Editing a nanobody against YebG

The target is the damage-inducible protein YebG from Gammaproteobacteria: MAVIVKYVVERNGVEKMTSTSKKEADAYDKMLDVADGLTDFISTSPLEIDDRLAEELALYLAQNSASLQVLLKGGQLKAAVETEEKTTKAKKTPKNTVEKEAA

The starting binder is a nanobody, numbered sequentially along its chain: QVQLVESGGGLVQPGRSLRLSCAASGYIFEDLIFAWYRQAPGKQRELVASITPLSSTNYADSVKGRFTISRDNGKNTVYLQMNSLKPEDTAVYYCNVNFFDYWGQGTQVTVSS

All structures and binding outcomes here are computed predictions, and none has been tested by experiment.

1. Q: Binder N98, in CDR3, only grazes target Q63 and N64. Would the N98V variant be a stronger or a weaker candidate for binding? A: Neither; it is predicted to be about equivalent, so the starting sequence remains the working design. Valine grazes the same pair, suggesting that the amide contributes little. Elsewhere, binder L54 loses its backbone hydrogen bond to target E56.

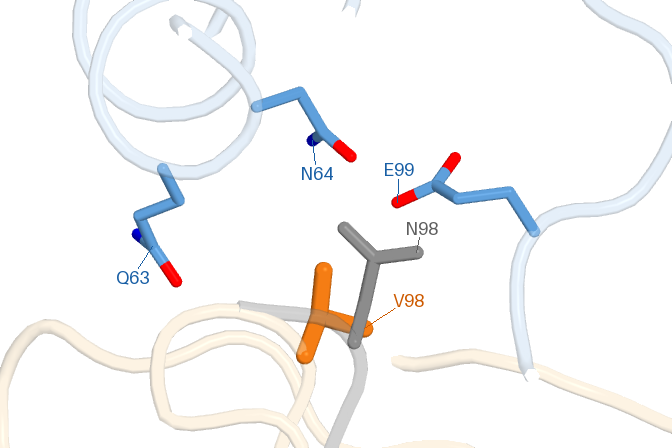
N98V beside target Q63, N64 and E99, with the old side chain gray, the new one orange and target residues blue. Throughout, dashed lines are the polar contacts of just the one model drawn; the discussion ignores those that don't recur across predictions.

2. Q: In CDR1, binder G26 brushes target T18, and binder L32 rests against target Y28 and Q63. Would G26H/L32D hurt the binder's grip? A: Yes, it is expected to weaken binding. The variant has no reliable placement on the target. A charge in place of leucine may be costly, but the two edits are not separated.

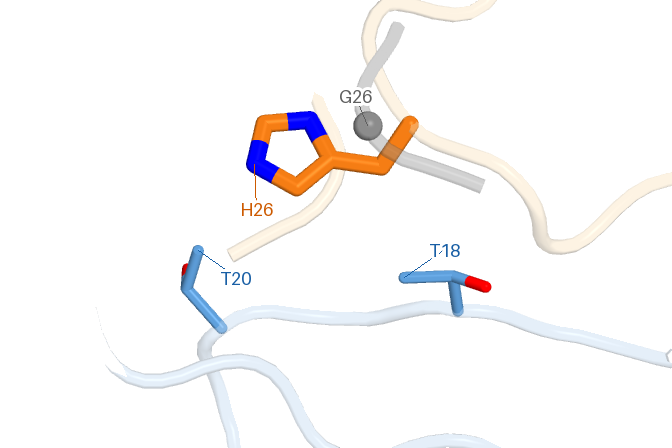
G26H overlaid on the earlier pose, near target T18 and T20.

3. Q: Binder D31 forms a salt bridge with target K16, hydrogen-bonds to target Y28 and contacts target L32. Binder L32 meets target Y28 and Q63, binder I33 meets target Y60 and Q63, and both D31 and I33 make backbone hydrogen bonds to that glutamine. Does D31V/L32R/I33R strengthen or weaken the complex? A: Weakens it greatly, by prediction. No dependable arrangement emerges. Removing an acid and adding two long, positive side chains probably upsets both charge pairing and fit.

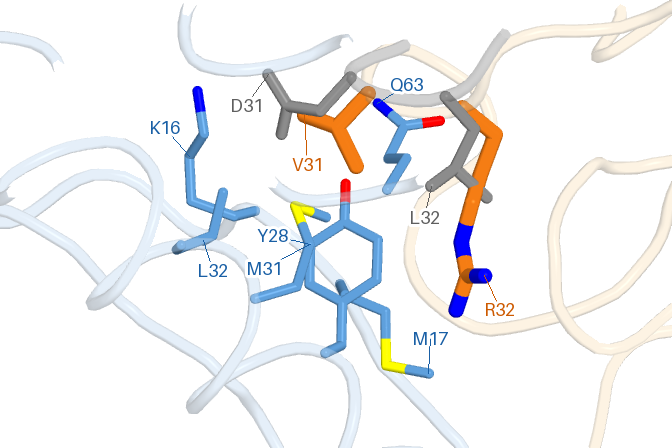
D31V/L32R overlaid on the earlier pose, among target K16, Y28, L32 and Q63.

4. Q: Binder F99, in CDR3, lies against target A27, M31 and Q63, while binder L32 and I33 contact target Y28 and Y60, respectively, and share Q63. Would the binder bind better or worse after L32F/I33T/F99I? A: Far worse, as modeled. The new contacts are uncertain. Reshaping three nonpolar side chains may spoil a close fit, though no single edit can be blamed.

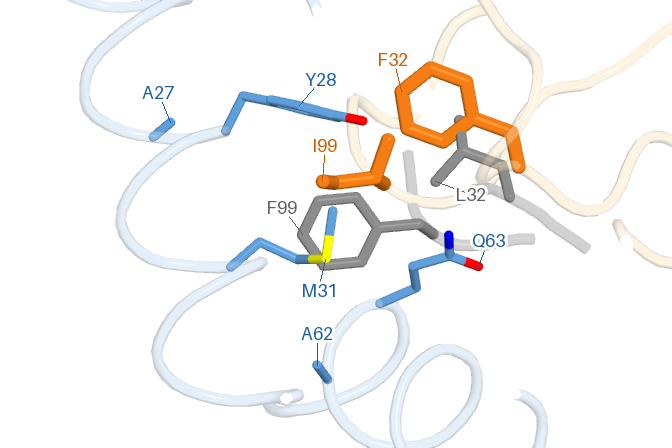
L32F/F99I with target A27, Y28, M31 and Q63.

5. Q: Binder N98 has only slight contact with target Q63 and N64. Relative to the working design, would N98H be expected to raise or lower binding? A: Lower it sharply, the prediction says. The binder cannot be placed with confidence. Since valine is tolerated, the ring's shape or chemistry may be at fault, but the original contacts do not explain so large a loss.

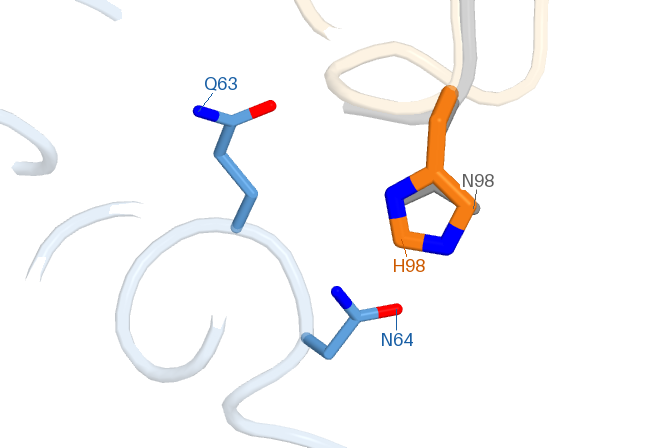
N98H overlaid on the earlier pose, beside target Q63 and N64.

6. Q: Binder I28 skims target E15 through T18 and Y28, binder D31 pairs with target K16, and binder F99 contacts target A27, M31 and Q63. Does I28M/D31G/F99W retain, exceed or fall short of the working design's binding? A: Its computed binding falls far short. The bound geometry is unclear. Glycine cannot keep the salt bridge and tryptophan may crowd its site, so either could contribute.

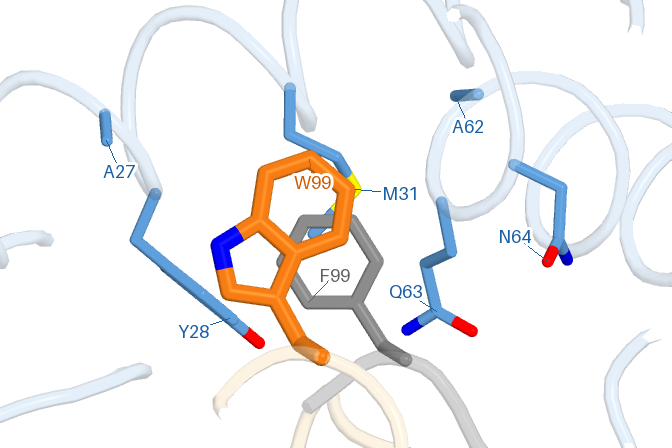
F99W among target A27, Y28, M31 and Q63.

7. Q: Binder L32 sits against target Y28 and Q63. Would L32F alone make a stronger or a weaker candidate? A: Weaker, the modeling suggests. It yields no trustworthy pose. Phenylalanine is also nonpolar, so the likely difficulty is its larger, flatter shape.

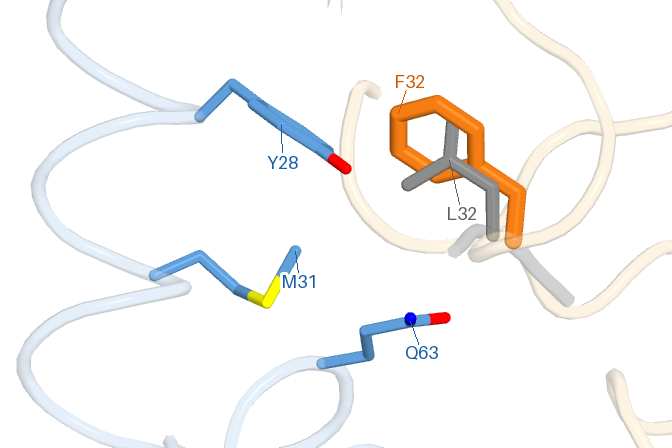
L32F with target Y28, M31 and Q63.

8. Q: Binder N98 lies just within reach of target Q63 and N64. Would N98Y hurt the binder's grip? A: Yes, predicted binding weakens. Where the tyrosine would settle is uncertain. Rings appear to suit this position less than asparagine or valine, although size cannot be the whole reason, since the smaller histidine fares worse.

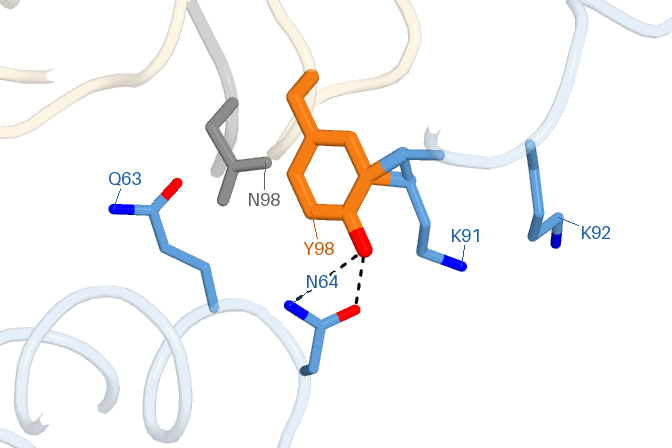
N98Y with target Q63, N64, K91 and K92.

9. Q: Binder I28 lightly touches target E15 through T18 and Y28, and binder P53, in CDR2, leans on target L59. Does I28F/P53A strengthen or weaken the complex? A: Strengthens it in the prediction, and this becomes the working design. Binder F28 only grazes target K16 and M17, binder A53 only grazes target L59, and binder L54 loses its backbone hydrogen bond to target E56. These sparser contacts do not explain the gain.

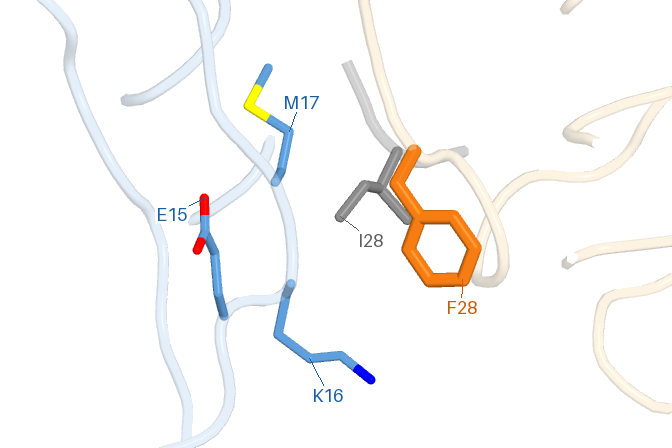
I28F beside target E15, K16 and M17.

10. Q: Binder F100, in CDR3, presses against E24 and Y28 on a target helix. Would the binder bind better or worse after F100L? A: Much worse, by computation. The variant finds no convincing position. As the only edit, it suggests that this surface needs a broad aromatic ring, which leucine cannot replace.

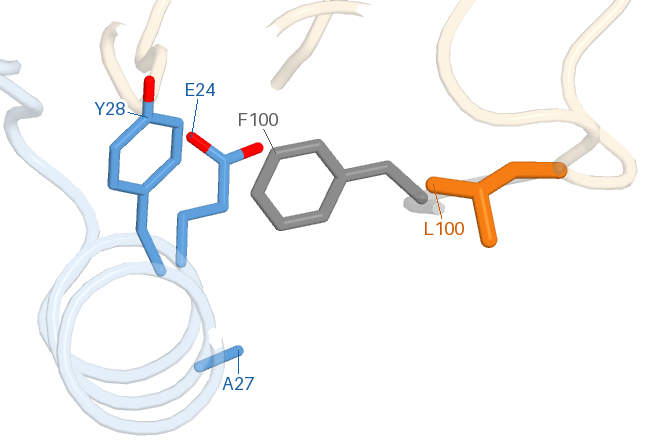
F100L overlaid on the earlier pose, near target E24, A27 and Y28.

11. Q: Binder L54, in CDR2, rests on the helical target residues R52 and E56. Would L54F be expected to raise or lower binding? A: Raise it, according to the model, and the edit joins the working design. Phenylalanine keeps both contacts and adds target E55, although binder E30 loses its salt bridge to target K16. The ring plausibly covers more of the carbon stems of the helix's charged side chains.

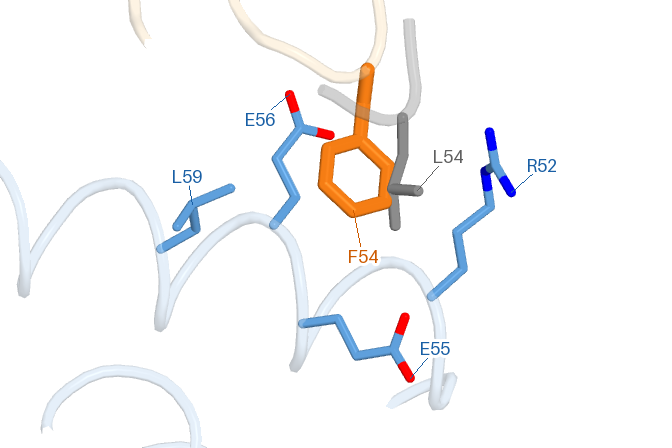
L54F with target R52, E55, E56 and L59.

12. Q: Binder L32 contacts target Y28 and Q63, and binder F54 covers target R52, E55 and E56. Does L32I/F54L retain, exceed or fall short of the working design's binding? A: It is predicted to fall far short. The binder shifts: its I32 keeps only target Y28, and its L54 only target E56. Binder D31 no longer nestles against target Y28, though binder E30 gains a backbone-to-backbone hydrogen bond with target K16. Undoing L54F probably costs something, and isoleucine's branching may add to the loss.

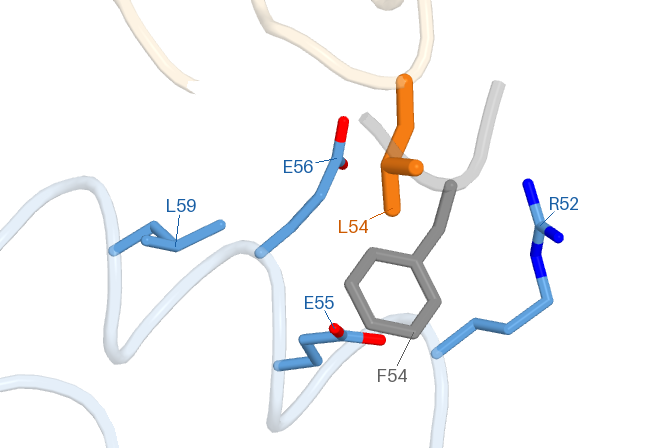
F54L with target R52, E55, E56 and L59.

13. Q: Binder T52 hydrogen-bonds to target E56, binder N98 brushes target Q63 and N64, and binder D101 has no lasting target contact. Would T52L/N98V/D101N be a stronger or a weaker candidate? A: Stronger, as modeled, and all three edits enter the working design. In a shifted pose, binder L52 lies against target E56 and Y60, binder V98 stays peripheral, and binder N101 hydrogen-bonds to the backbone of target T83. Binder F54 reaches target L59, and binder F54 and S55 gain backbone hydrogen bonds to target E56. Since N98V alone is neutral in variant 1, the gain probably comes from one or both of the other edits.

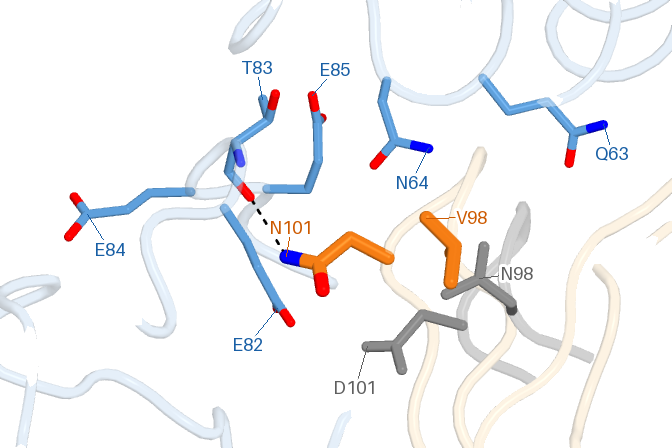
N98V/D101N with target Q63, N64 and E82 through E85.

14. Q: Binder Y27, in CDR1, now lies across target K6, T18 and S19. Would Y27Q hurt the binder's grip? A: No, predicted binding holds about steady, and the working design keeps tyrosine. The pose shifts, and glutamine contacts only target T18, suggesting that the ring's wider coverage is dispensable.

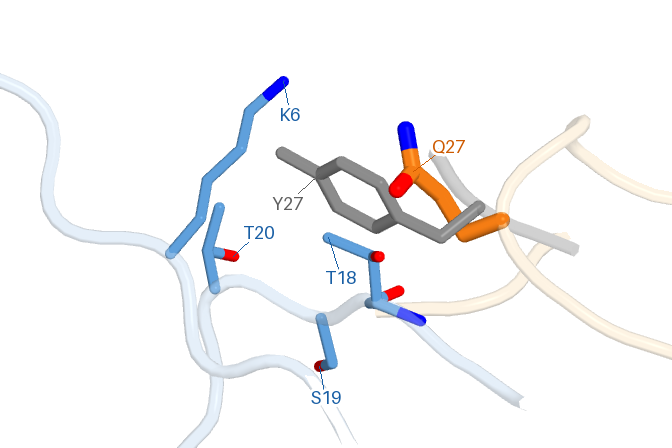
Y27Q beside target K6, T18, S19 and T20.

15. Q: Binder I33 fits against target Y60 and Q63, and binder F100 against target E24 and Y28. Does I33T/F100Q strengthen or weaken the complex? A: Weakens it severely in the model. No reliable contacts can be described. Both edits put polar groups where nonpolar ones sit, and given F100L, losing the ring might be enough by itself.

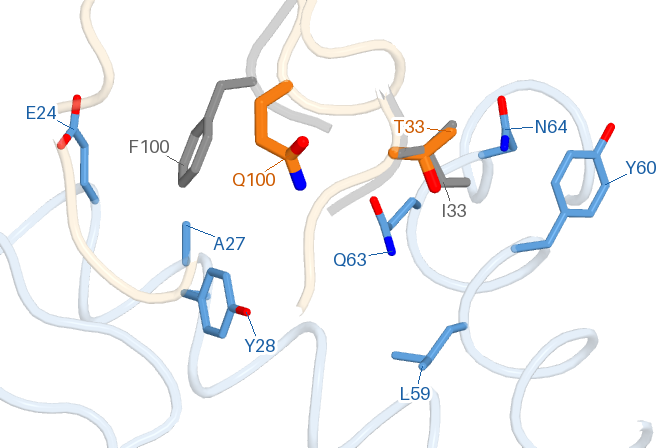
I33T/F100Q overlaid on the earlier pose, among target E24, Y28, Y60 and Q63.

16. Q: Binder S56, in CDR2, makes both side-chain and backbone hydrogen bonds to target E56. Would the binder bind better or worse after S56K? A: Worse, it is predicted. Lysine scarcely reaches the glutamate, the pose shifts, and binder D31 loses its close fit against target Y28. An opposite charge apparently cannot make up for serine's well-placed hydrogen bonds.

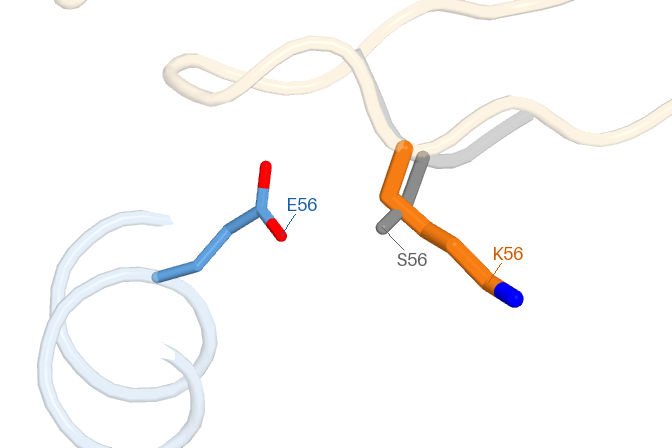
S56K beside target E56.

17. Q: Binder Y27 contacts target K6, T18 and S19; binder D31 engages target K16, Y28, L32 and Q63; and binder F99 meets target A27, M31 and Q63. Would Y27K/D31L/F99I be expected to raise or lower binding? A: Lower it steeply, by prediction. The binder's placement is doubtful. Since position 27 tolerates glutamine, the lost aspartate and phenylalanine are likelier causes, though lysine is not tested alone.

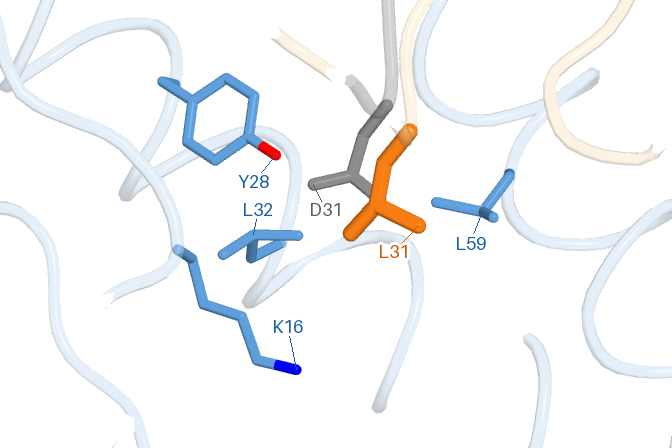
D31L with target K16, Y28, L32 and L59.

18. Q: Binder I33 contacts target Y60 and Q63, and binder S56 hydrogen-bonds to target E56. Does I33F/S56Y retain, exceed or fall short of the working design's binding? A: Its modeled binding falls far short. In a shifted pose, binder F33 keeps the old contacts and adds target E56 and L59, while binder Y56 lies against target L53 and E56. Hydrogen bonds to target E56 disappear at binder positions 55 and 56, though binder A53 gains a backbone one, and binder F54 leaves target L59. The added bulk may displace CDR2.

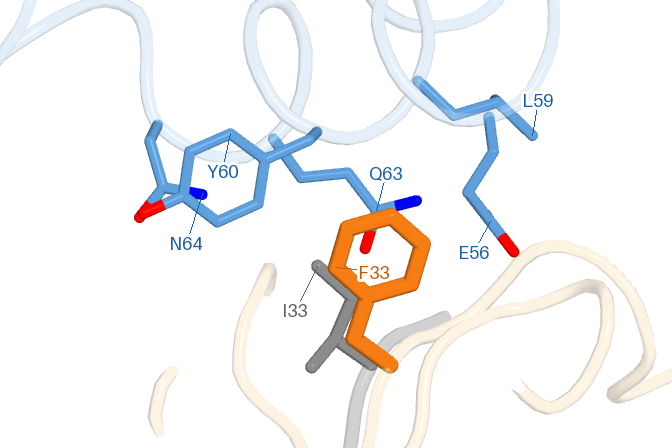
I33F among target E56, L59, Y60 and Q63.

The best design overall carries I28F/T52L/P53A/L54F/N98V/D101N, has a confidently modeled interface and is predicted to bind far better than the start: QVQLVESGGGLVQPGRSLRLSCAASGYFFEDLIFAWYRQAPGKQRELVASILAFSSTNYADSVKGRFTISRDNGKNTVYLQMNSLKPEDTAVYYCNVVFFNYWGQGTQVTVSS

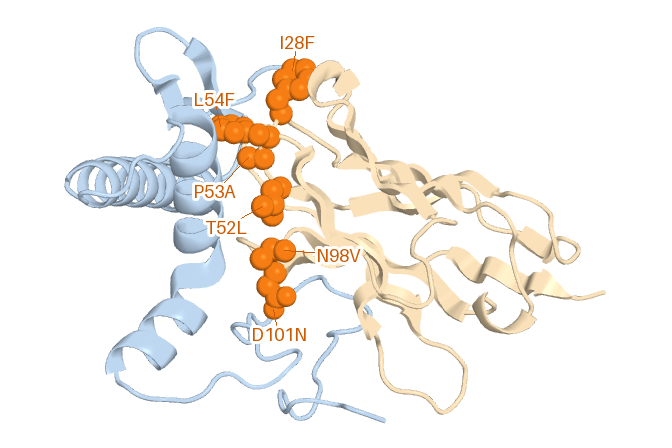
The whole final complex, with the target pale blue, the binder pale orange and side chains that differ from the start as orange spheres.

The predictions favor a binder that preserves a close fit around target Y28 and Q63. That means leucine at binder position 32 and phenylalanine at 100, each supported by a single edit. It probably also means aspartate at 31 to pair with target K16, isoleucine at 33 and phenylalanine at 99, although these change only alongside other edits.

Along the target helix bearing E56, the predictions favor an aromatic ring at binder position 54 and a small hydrogen-bonding serine at 56. Binder F28 with A53, and L52 with V98 and N101, are favored as groups, while position 27 has some latitude. The edits to avoid are rings at binder positions 32 and 98, long or bulky side chains at 56, and loss of the ring at 100.